The target is a cyclase from Flavobacteriaceae.

Target sequence: MAVVIVKHKVENYKKWEGFYNDDVQRRQNAGLKEIVHGRNVDSPNEVYLIFETDDAMKAREFLRDPELKEVMDEAGVLDKPEMIILEK

Starting nanobody, numbered sequentially along the chain: QVQLVQSGGGLVQAGGSLRLSCAASVRLDSIDFLGWYRQAPGKQRELVADITRGGSALYADSGKGRFTISRDNAKNTVYLQMNRLKPEDTAVYYCHAFRWGRPPDEAWGQGTQVTVSS

Folding the sequences together gives this model.
């Protein structure tokens, strides 16, 4: 069991959240179960996503999916995601 | 555009060791993920090990404790050291590089056969 923290900046949070909520199947296929998502109160376009997973390598491979990159671009993601994986 | 050229591999007895090499055409510190995949006959390609730009390595359970991914930034080369090899490690091994961009830049090596006899 690992915890995955993803951070990235978005052009518009509500627009991004709509795309994110519509893309549940891709995350489920990658074995990512959402714990919480939100934005930094001091930097409102900075989004944090927190997942749990049983397969940290599969979660890291997920970030290399070209279709995910296309969805992120359409959703207005401005930078490459930063990922931290916590081993419990 | 990233190009990857592999070397190493071959036939080895069970319990033996091999080191696979993969030379990149660009600096390794410009690549977000470097990895080794393998594909056994009749199976889907699977990720065996990867390493991030920052040096964080992860391993599939099938190779954990036996395989080590490493890199030499001066030579633009990533390695997979495989110890205590088993017949089920028999596969074609591919190195892989991915970096973010528009579009993302992804490259595969040409493949190297590893055969482990019992």
């Amino acid at each position: 069991m690992a915890v995955v923290i993803v951070k990235h900046k978005v052009e518009n949070y509500k627009k991004w959240e709509g795309f994110y909520n519509d893309d549940v199947q891709r995350r489920q296929n990658a074995g990512l179960k959402e714990i919480v998502h939100g934005r930094n109160v001091d930097s409102p376009n900075e989004v944090y996503l927190i997942f749990e997973t049983d397969d940290a390598m599969k979660a890291r491979e997920f970030l290399r999916d070209p279709e995910l990159k296309e969805v992120m671009d359409e959703a207005g993601v401005l930078d490459k995601p930063e990922m931290i994986i916590l081993e419990k | 555009q990233v190009q990857l050229v592999q070397s190493g591999g071959g036939l080895v007895q069970a319990g033996g060791s091999l080191r696979l090499s993969c030379a990149a055409s660009v600096r390794l510190d410009s690549i977000d993920f470097l990895g080794w995949y393998r594909q056994a006959p009749g199976k889907q390609r699977e990720l065996v090990a990867d390493i991030t730009r920052g040096g964080s390595a992860l391993y599939a359970d099938s190779g954990k404790g036996r395989f080590t991914i490493s890199r030499d930034n001066a030579k633009n080369t990533v390695y997979l050291q495989m110890n205590r090899l088993k017949p089920e490690d028999t596969a074609v091994y591919y190195c892989h590089a991915f970096r973010w961009g528009r579009p993302p830049d992804e490259a595969w090596g040409q493949g190297t056969q590893v055969t482990v006899s019992s």

All structures and outcomes here are computed predictions, with no laboratory measurement behind them.

## Candidate 1: positions 50 and 58

The binder's CDR2 receives Asp50 to Trp and Leu58 to Trp. Asp50 forms salt bridges with target Arg60 and Arg64, while Leu58 rests against target Ala56, Met57 and Arg60. Predicted binding is sharply reduced, and the starting design remains the parent. No reliable bound arrangement emerges. Lost charge pairing and added bulk are both plausible causes.

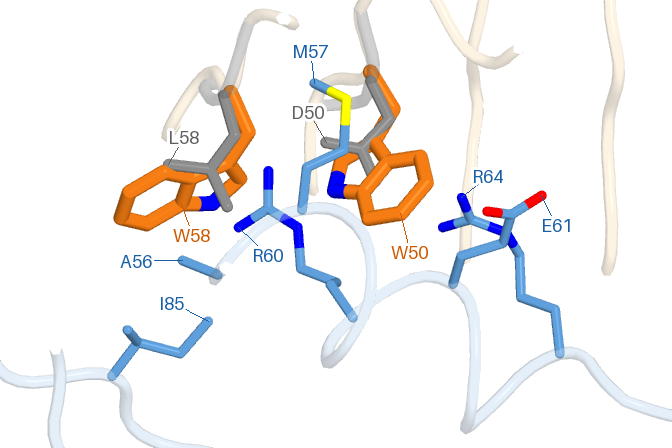
Asp50 to Trp and Leu58 to Trp, overlaid on the parent's pose near target Met57, Arg60 and Arg64, with old side chains gray, new ones orange and target residues blue. Each close-up shows one of several predicted models, with close polar atoms joined by dashes; only those that persist from model to model count as bonds in the text.

## Candidate 2: position 98

Phe98 to Ala removes a CDR3 ring that lies against target Arg64. Predicted binding is essentially unchanged, and the parent stays. Ala98 only grazes the target, but binder Tyr37 and Leu47 pick up contacts with Arg64, which may compensate.

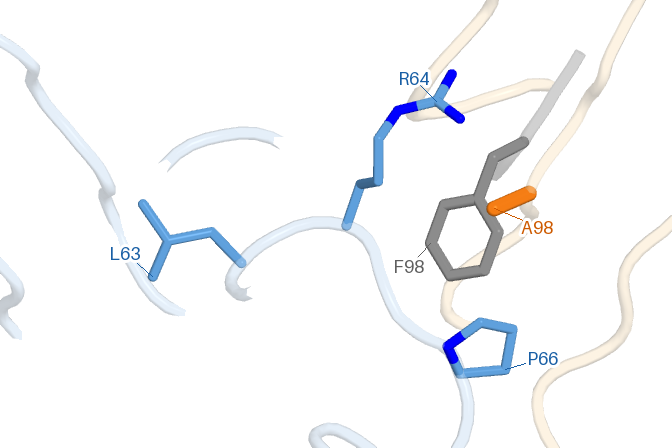
Phe98 to Ala beside target Leu63, Arg64 and Pro66.

## Candidate 3: positions 32 and 98

Asp32 to Trp replaces a CDR1 salt bridge partner of target Lys80, and Phe98 to Asp replaces the ring on target Arg64. The pair gives a predicted loss and is dropped. Trp32 spreads over target Leu63, Arg64, Lys69, Lys80 and Pro81, while Asp98 pairs with Arg64 and Lys69. These additions may not repay the lost bridge and the framework's lost contacts with target Glu61.

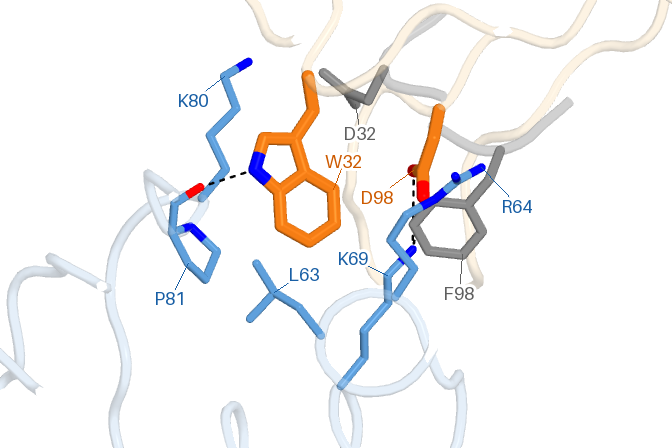
Asp32 to Trp and Phe98 to Asp among target Arg64, Lys69, Lys80 and Pro81.

## Candidate 4: positions 59 and 104

Tyr59 to Phe alters a CDR2 residue that skims target Met57, and Pro104 to Phe alters a CDR3 contact with target Lys69. Predicted binding holds steady, and neither edit is kept. Phe104 also reaches target Arg64 and Pro66, but this wider coverage brings no evident benefit.

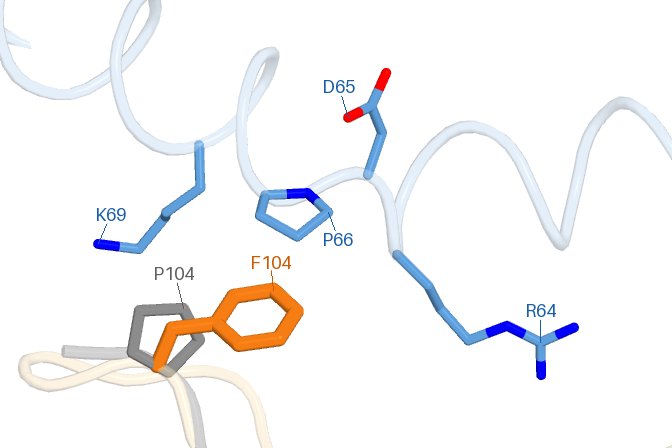
Pro104 to Phe near target Arg64, Pro66 and Lys69.

## Candidate 5: positions 34 and 52

Leu34 to Met accompanies Thr52 to Ser. Leu34, in CDR1, has no lasting target contact, whereas Thr52, in CDR2, leans on target Arg60. The candidate is expected to bind much like the parent, which is retained. Ser52 scarcely reaches Arg60, suggesting that the threonine's contact is dispensable.

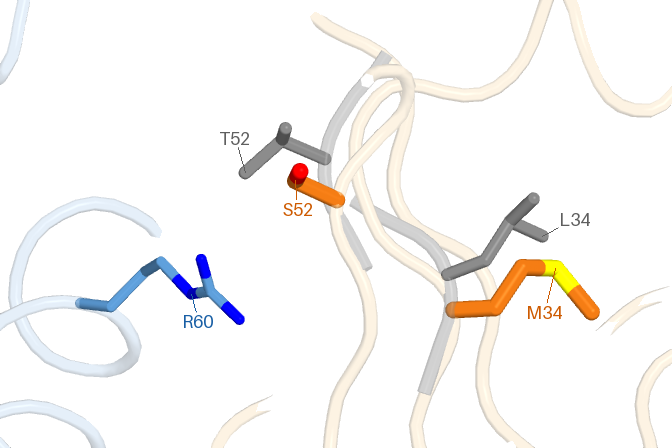
Thr52 to Ser and Leu34 to Met with target Arg60.

## Candidate 6: position 33

Phe33 to Met replaces a CDR1 ring lying against target Arg60 and Arg64. The edit is predicted to diminish binding and is discarded. Met33 touches both arginines too, so the difference may lie in shape: a flat aromatic face suits guanidinium groups better than a flexible thioether does.

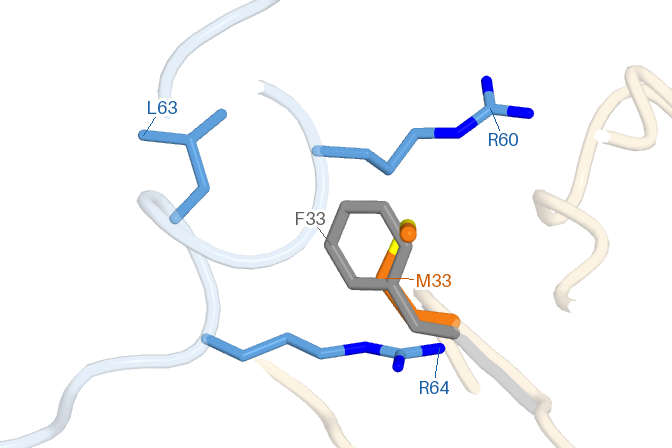
Phe33 to Met beside target Arg60, Leu63 and Arg64.

## Candidate 7: position 50

Asp50 to Glu lengthens the acid that bridges target Arg60 and Arg64. A large predicted loss follows, and Asp50 stays. The candidate cannot be placed confidently on the target. Since the charge is preserved, the site probably depends on the exact reach of the carboxylate.

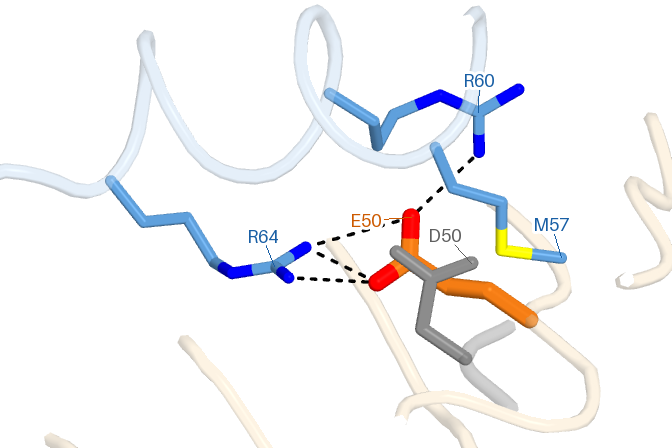
Asp50 to Glu with target Met57, Arg60 and Arg64.

## Candidate 8: position 33

Phe33 to Trp enlarges the ring on target Arg60 and Arg64. Predicted binding is about the same, so the parent stands. Trp33 keeps Arg64 and trades Arg60 for target Leu63, consistent with aromatic character mattering more than ring size.

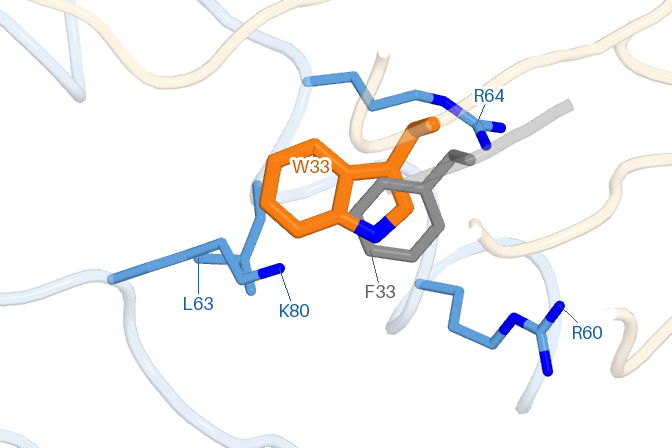
Phe33 to Trp near target Arg60, Leu63, Arg64 and Lys80.

## Candidate 9: position 98

Phe98 to Gln puts an amide in place of the ring on target Arg64. This candidate is expected to be a weaker binder and is set aside. Gln98 hydrogen bonds to the Arg64 backbone, while binder contacts with target Arg60 and Glu61 are lost. The tolerated alanine loses the same ones, so the cost may instead come from stripping water from the amide.

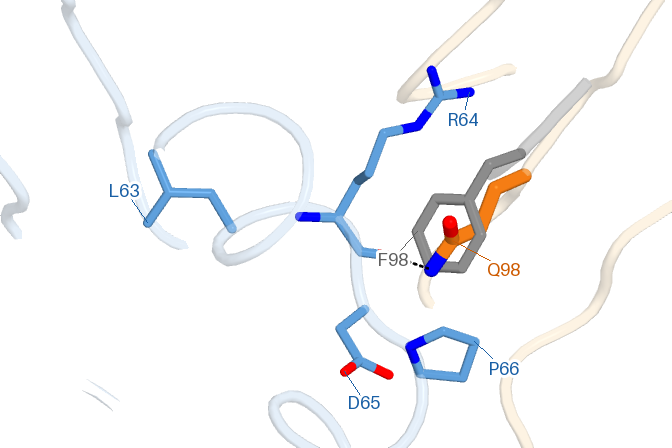
Phe98 to Gln beside target Leu63, Arg64 and Pro66.

## Candidate 10: position 58

Leu58 to Ile moves the branch in a side chain covering target Ala56, Met57 and Arg60. Predicted binding is reduced, and leucine is retained. Ile58 meets the same residues, but binder Phe33, Thr52 and Ser56 each lose a contact with Arg60. Branching nearer the backbone may disturb how that arginine is seated.

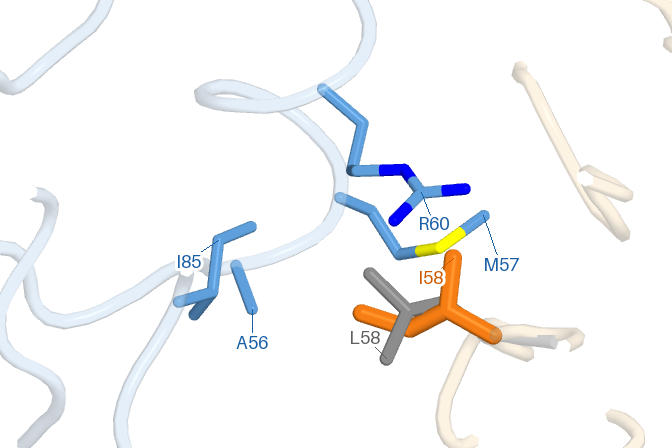
Leu58 to Ile with target Ala56, Met57 and Arg60.

## Candidate 11: position 100

Trp100 to Val shrinks a CDR3 residue nestled against target Leu63, Lys69, Lys80 and Pro81. The candidate is predicted to bind far more weakly and is dropped. No dependable complex is obtained, probably because valine cannot span the nonpolar surface that the indole covers.

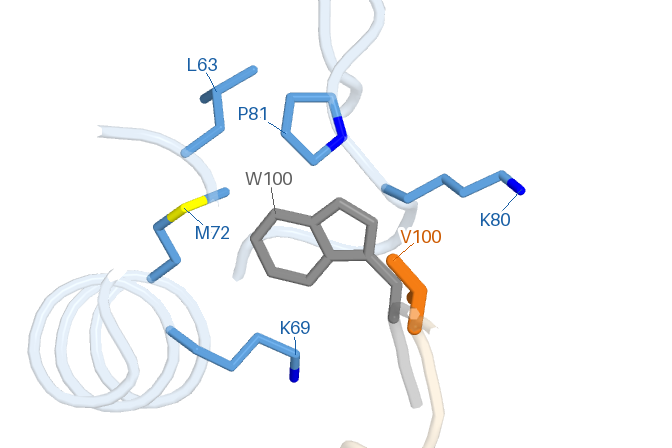
Trp100 to Val, overlaid on the parent's pose among target Leu63, Lys69, Lys80 and Pro81.

## Candidate 12: positions 32 and 52

Asp32 to Gln neutralizes the partner of target Lys80, and Thr52 to Gln lengthens a residue touching target Arg60. Predicted binding falls steeply, leaving the parent in place. The bound arrangement is uncertain. The missing charge, crowding near Arg60, or both could be responsible.

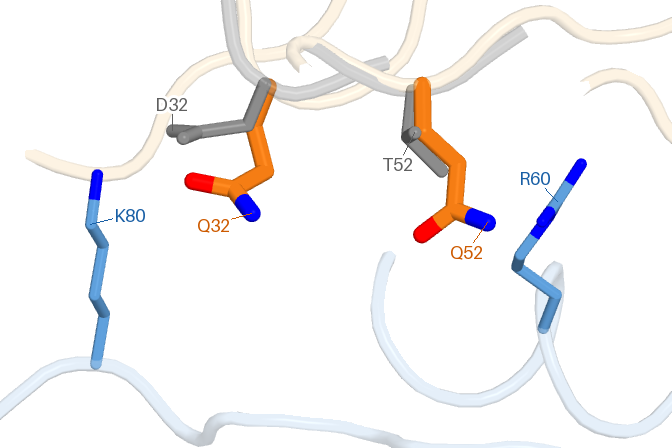
Thr52 to Gln and Asp32 to Gln, overlaid on the parent's pose with target Arg60 and Lys80.

## Candidate 13: position 33

Phe33 to Tyr adds a hydroxyl to the ring against target Arg60 and Arg64. There is no clear change in predicted binding, and the edit is not adopted. Tyr33 preserves both contacts, again suggesting that the aromatic face is what counts.

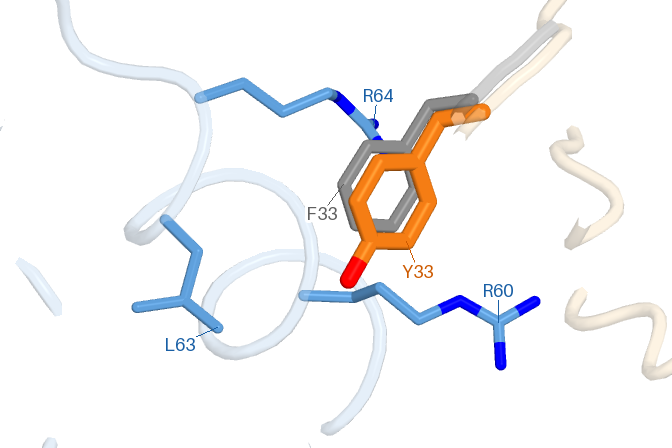
Phe33 to Tyr beside target Arg60, Leu63 and Arg64.

## Candidate 14: position 102

Arg102 to His changes a CDR3 residue in marginal contact with target Lys69 and Asp73. Predicted binding is unchanged, and arginine stays. His102 merely brushes Lys69, so this position seems to contribute little in this parent.

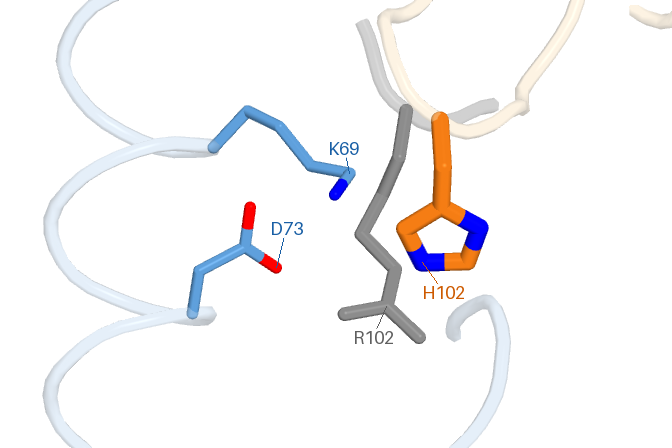
Arg102 to His near target Lys69 and Asp73.

## Candidate 15: position 57

Ala57 to Tyr enlarges a CDR2 residue that only just reaches target Arg60. The result is a predicted loss, and the edit is rejected. Tyr57 gains no substantial contact, while neighboring binder Ser56 loses its backbone hydrogen bond to Arg60. The added bulk may shift the loop.

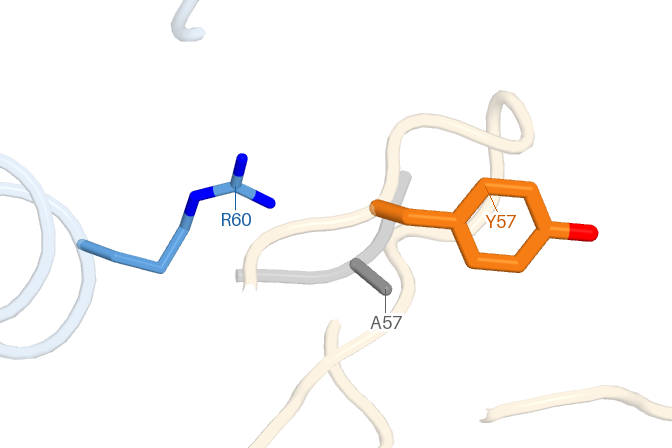
Ala57 to Tyr with target Arg60.

## Candidate 16: positions 34 and 98

Leu34 to Met is combined with Phe98 to Tyr. Leu34 makes no persistent target contact, and Phe98 lies on target Arg64. Predicted binding is improved, and this candidate becomes the parent. Tyr98 still lies on Arg64 and Met34 stays out of contact, so the contacts do not explain the gain. Neither edit is tested alone, so the credit belongs to the pair.

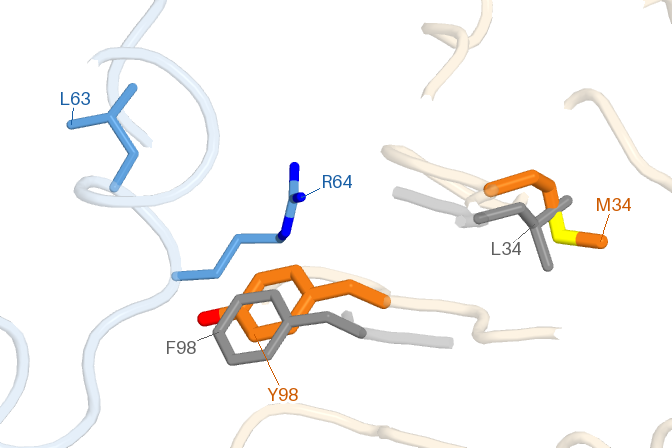
Phe98 to Tyr and Leu34 to Met with target Leu63 and Arg64.

## Candidate 17: position 106

Glu106 to Val removes a CDR3 charge that has no stable contact with the target. The edit is predicted to boost binding and is carried forward. Val106 does not engage the target either, but binder Trp100 now touches target Met72. An indirect effect on loop shape is plausible.

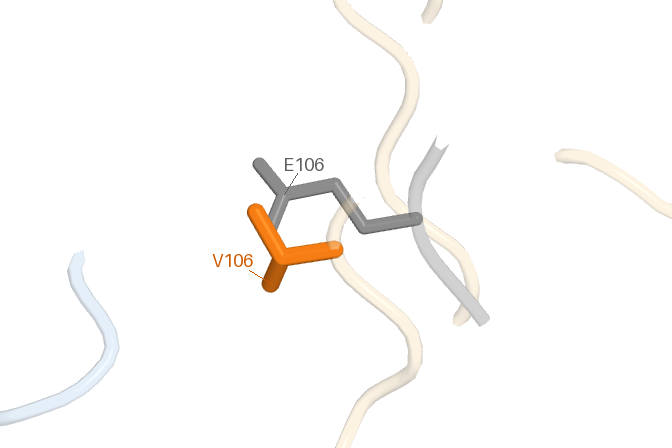
Glu106 to Val, with no target residue close enough to be drawn.

## Candidate 18: position 104

Pro104 to Leu replaces the proline resting on target Lys69. The candidate is predicted to bind more tightly and takes over as parent. Leu104 covers target Pro66 as well as Lys69. Binder Arg102 gains a hydrogen bond to the backbone of target Leu78, although packing against target Met72 and Asp73 is lost. Phenylalanine here, tried alongside Tyr59 to Phe, gives no predicted gain, so leucine's particular fit may matter more than simply removing proline.

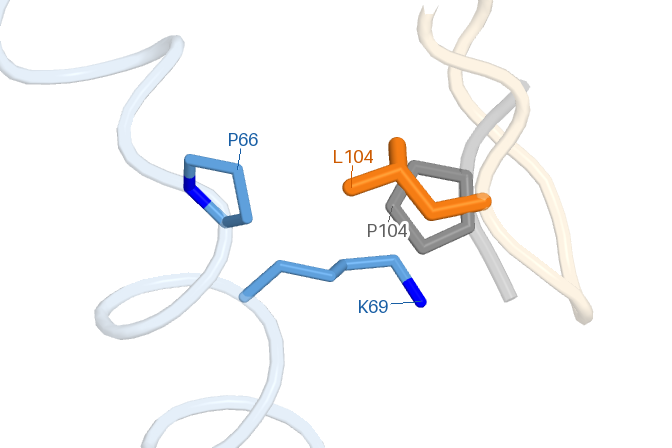
Pro104 to Leu beside target Pro66 and Lys69.

## Candidate 19: positions 33 and 104

Phe33 to Tyr modifies the ring on target Arg60 and Arg64, and Leu104 to Gln changes the residue covering target Pro66 and Lys69. Predicted binding is reduced, and both edits are dropped. Each new side chain keeps the same partners. Because Tyr33 alone is neutral in an earlier parent, the polar Gln104 is the likelier cause, perhaps by suiting this nonpolar patch less well.

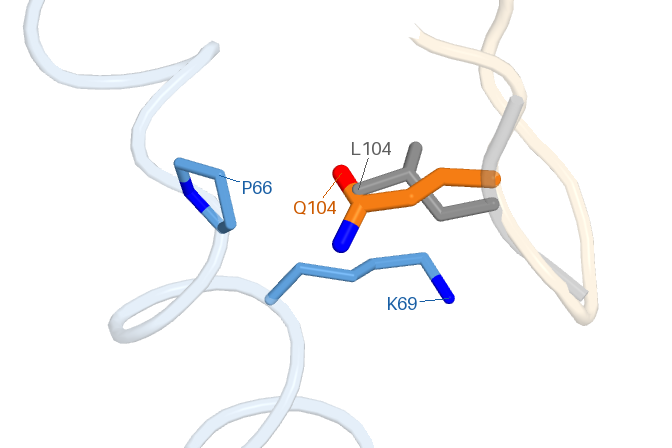
Leu104 to Gln beside target Pro66 and Lys69.

## What the target wants from a binder

Candidate 18 is the best design, carrying Leu34 to Met, Phe98 to Tyr, Pro104 to Leu and Glu106 to Val. Its interface is confidently modelled, and it is expected to be a far stronger binder than the starting nanobody.

Final sequence: QVQLVQSGGGLVQAGGSLRLSCAASVRLDSIDFMGWYRQAPGKQRELVADITRGGSALYADSGKGRFTISRDNAKNTVYLQMNRLKPEDTAVYYCHAYRWGRPLDVAWGQGTQVTVSS

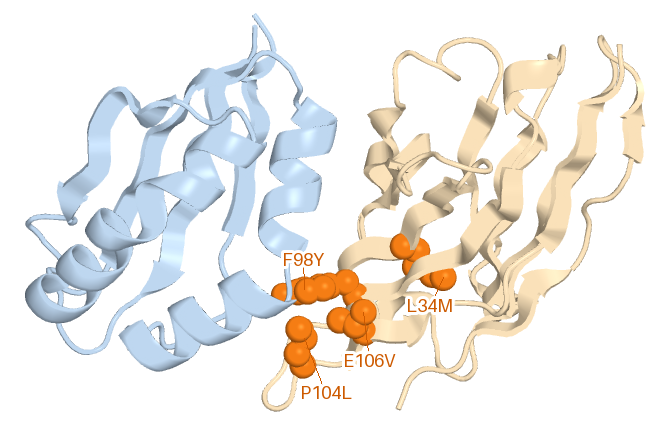
The final complex, with the target pale blue, the binder pale orange and side chains that differ from the start as orange spheres.

The predictions favor a binder fitted closely around target Arg60 and Arg64. This calls for the short acid Asp50, an aromatic ring at binder position 33, leucine at 58 and a small residue at 57. Nearby, framework Tyr37 and Leu47 meet target Glu61. Binder Asp32 pairs with target Lys80 and appears worth keeping, although it is never edited alone.

In CDR3, the predictions favor the large Trp100 against target Lys69, Lys80 and Pro81, and the aliphatic Leu104 over target Pro66 and Lys69. They also favor binder Tyr98 together with Met34, and Val106 outside the contact surface.

They argue against lengthening binder Asp50, shrinking Trp100, moving the branch of Leu58, replacing the ring at 33 with methionine, or placing glutamine at 98 and probably 104. Even conservative edits can be costly around the two target arginines, and extra contacts alone do not ensure a predicted gain.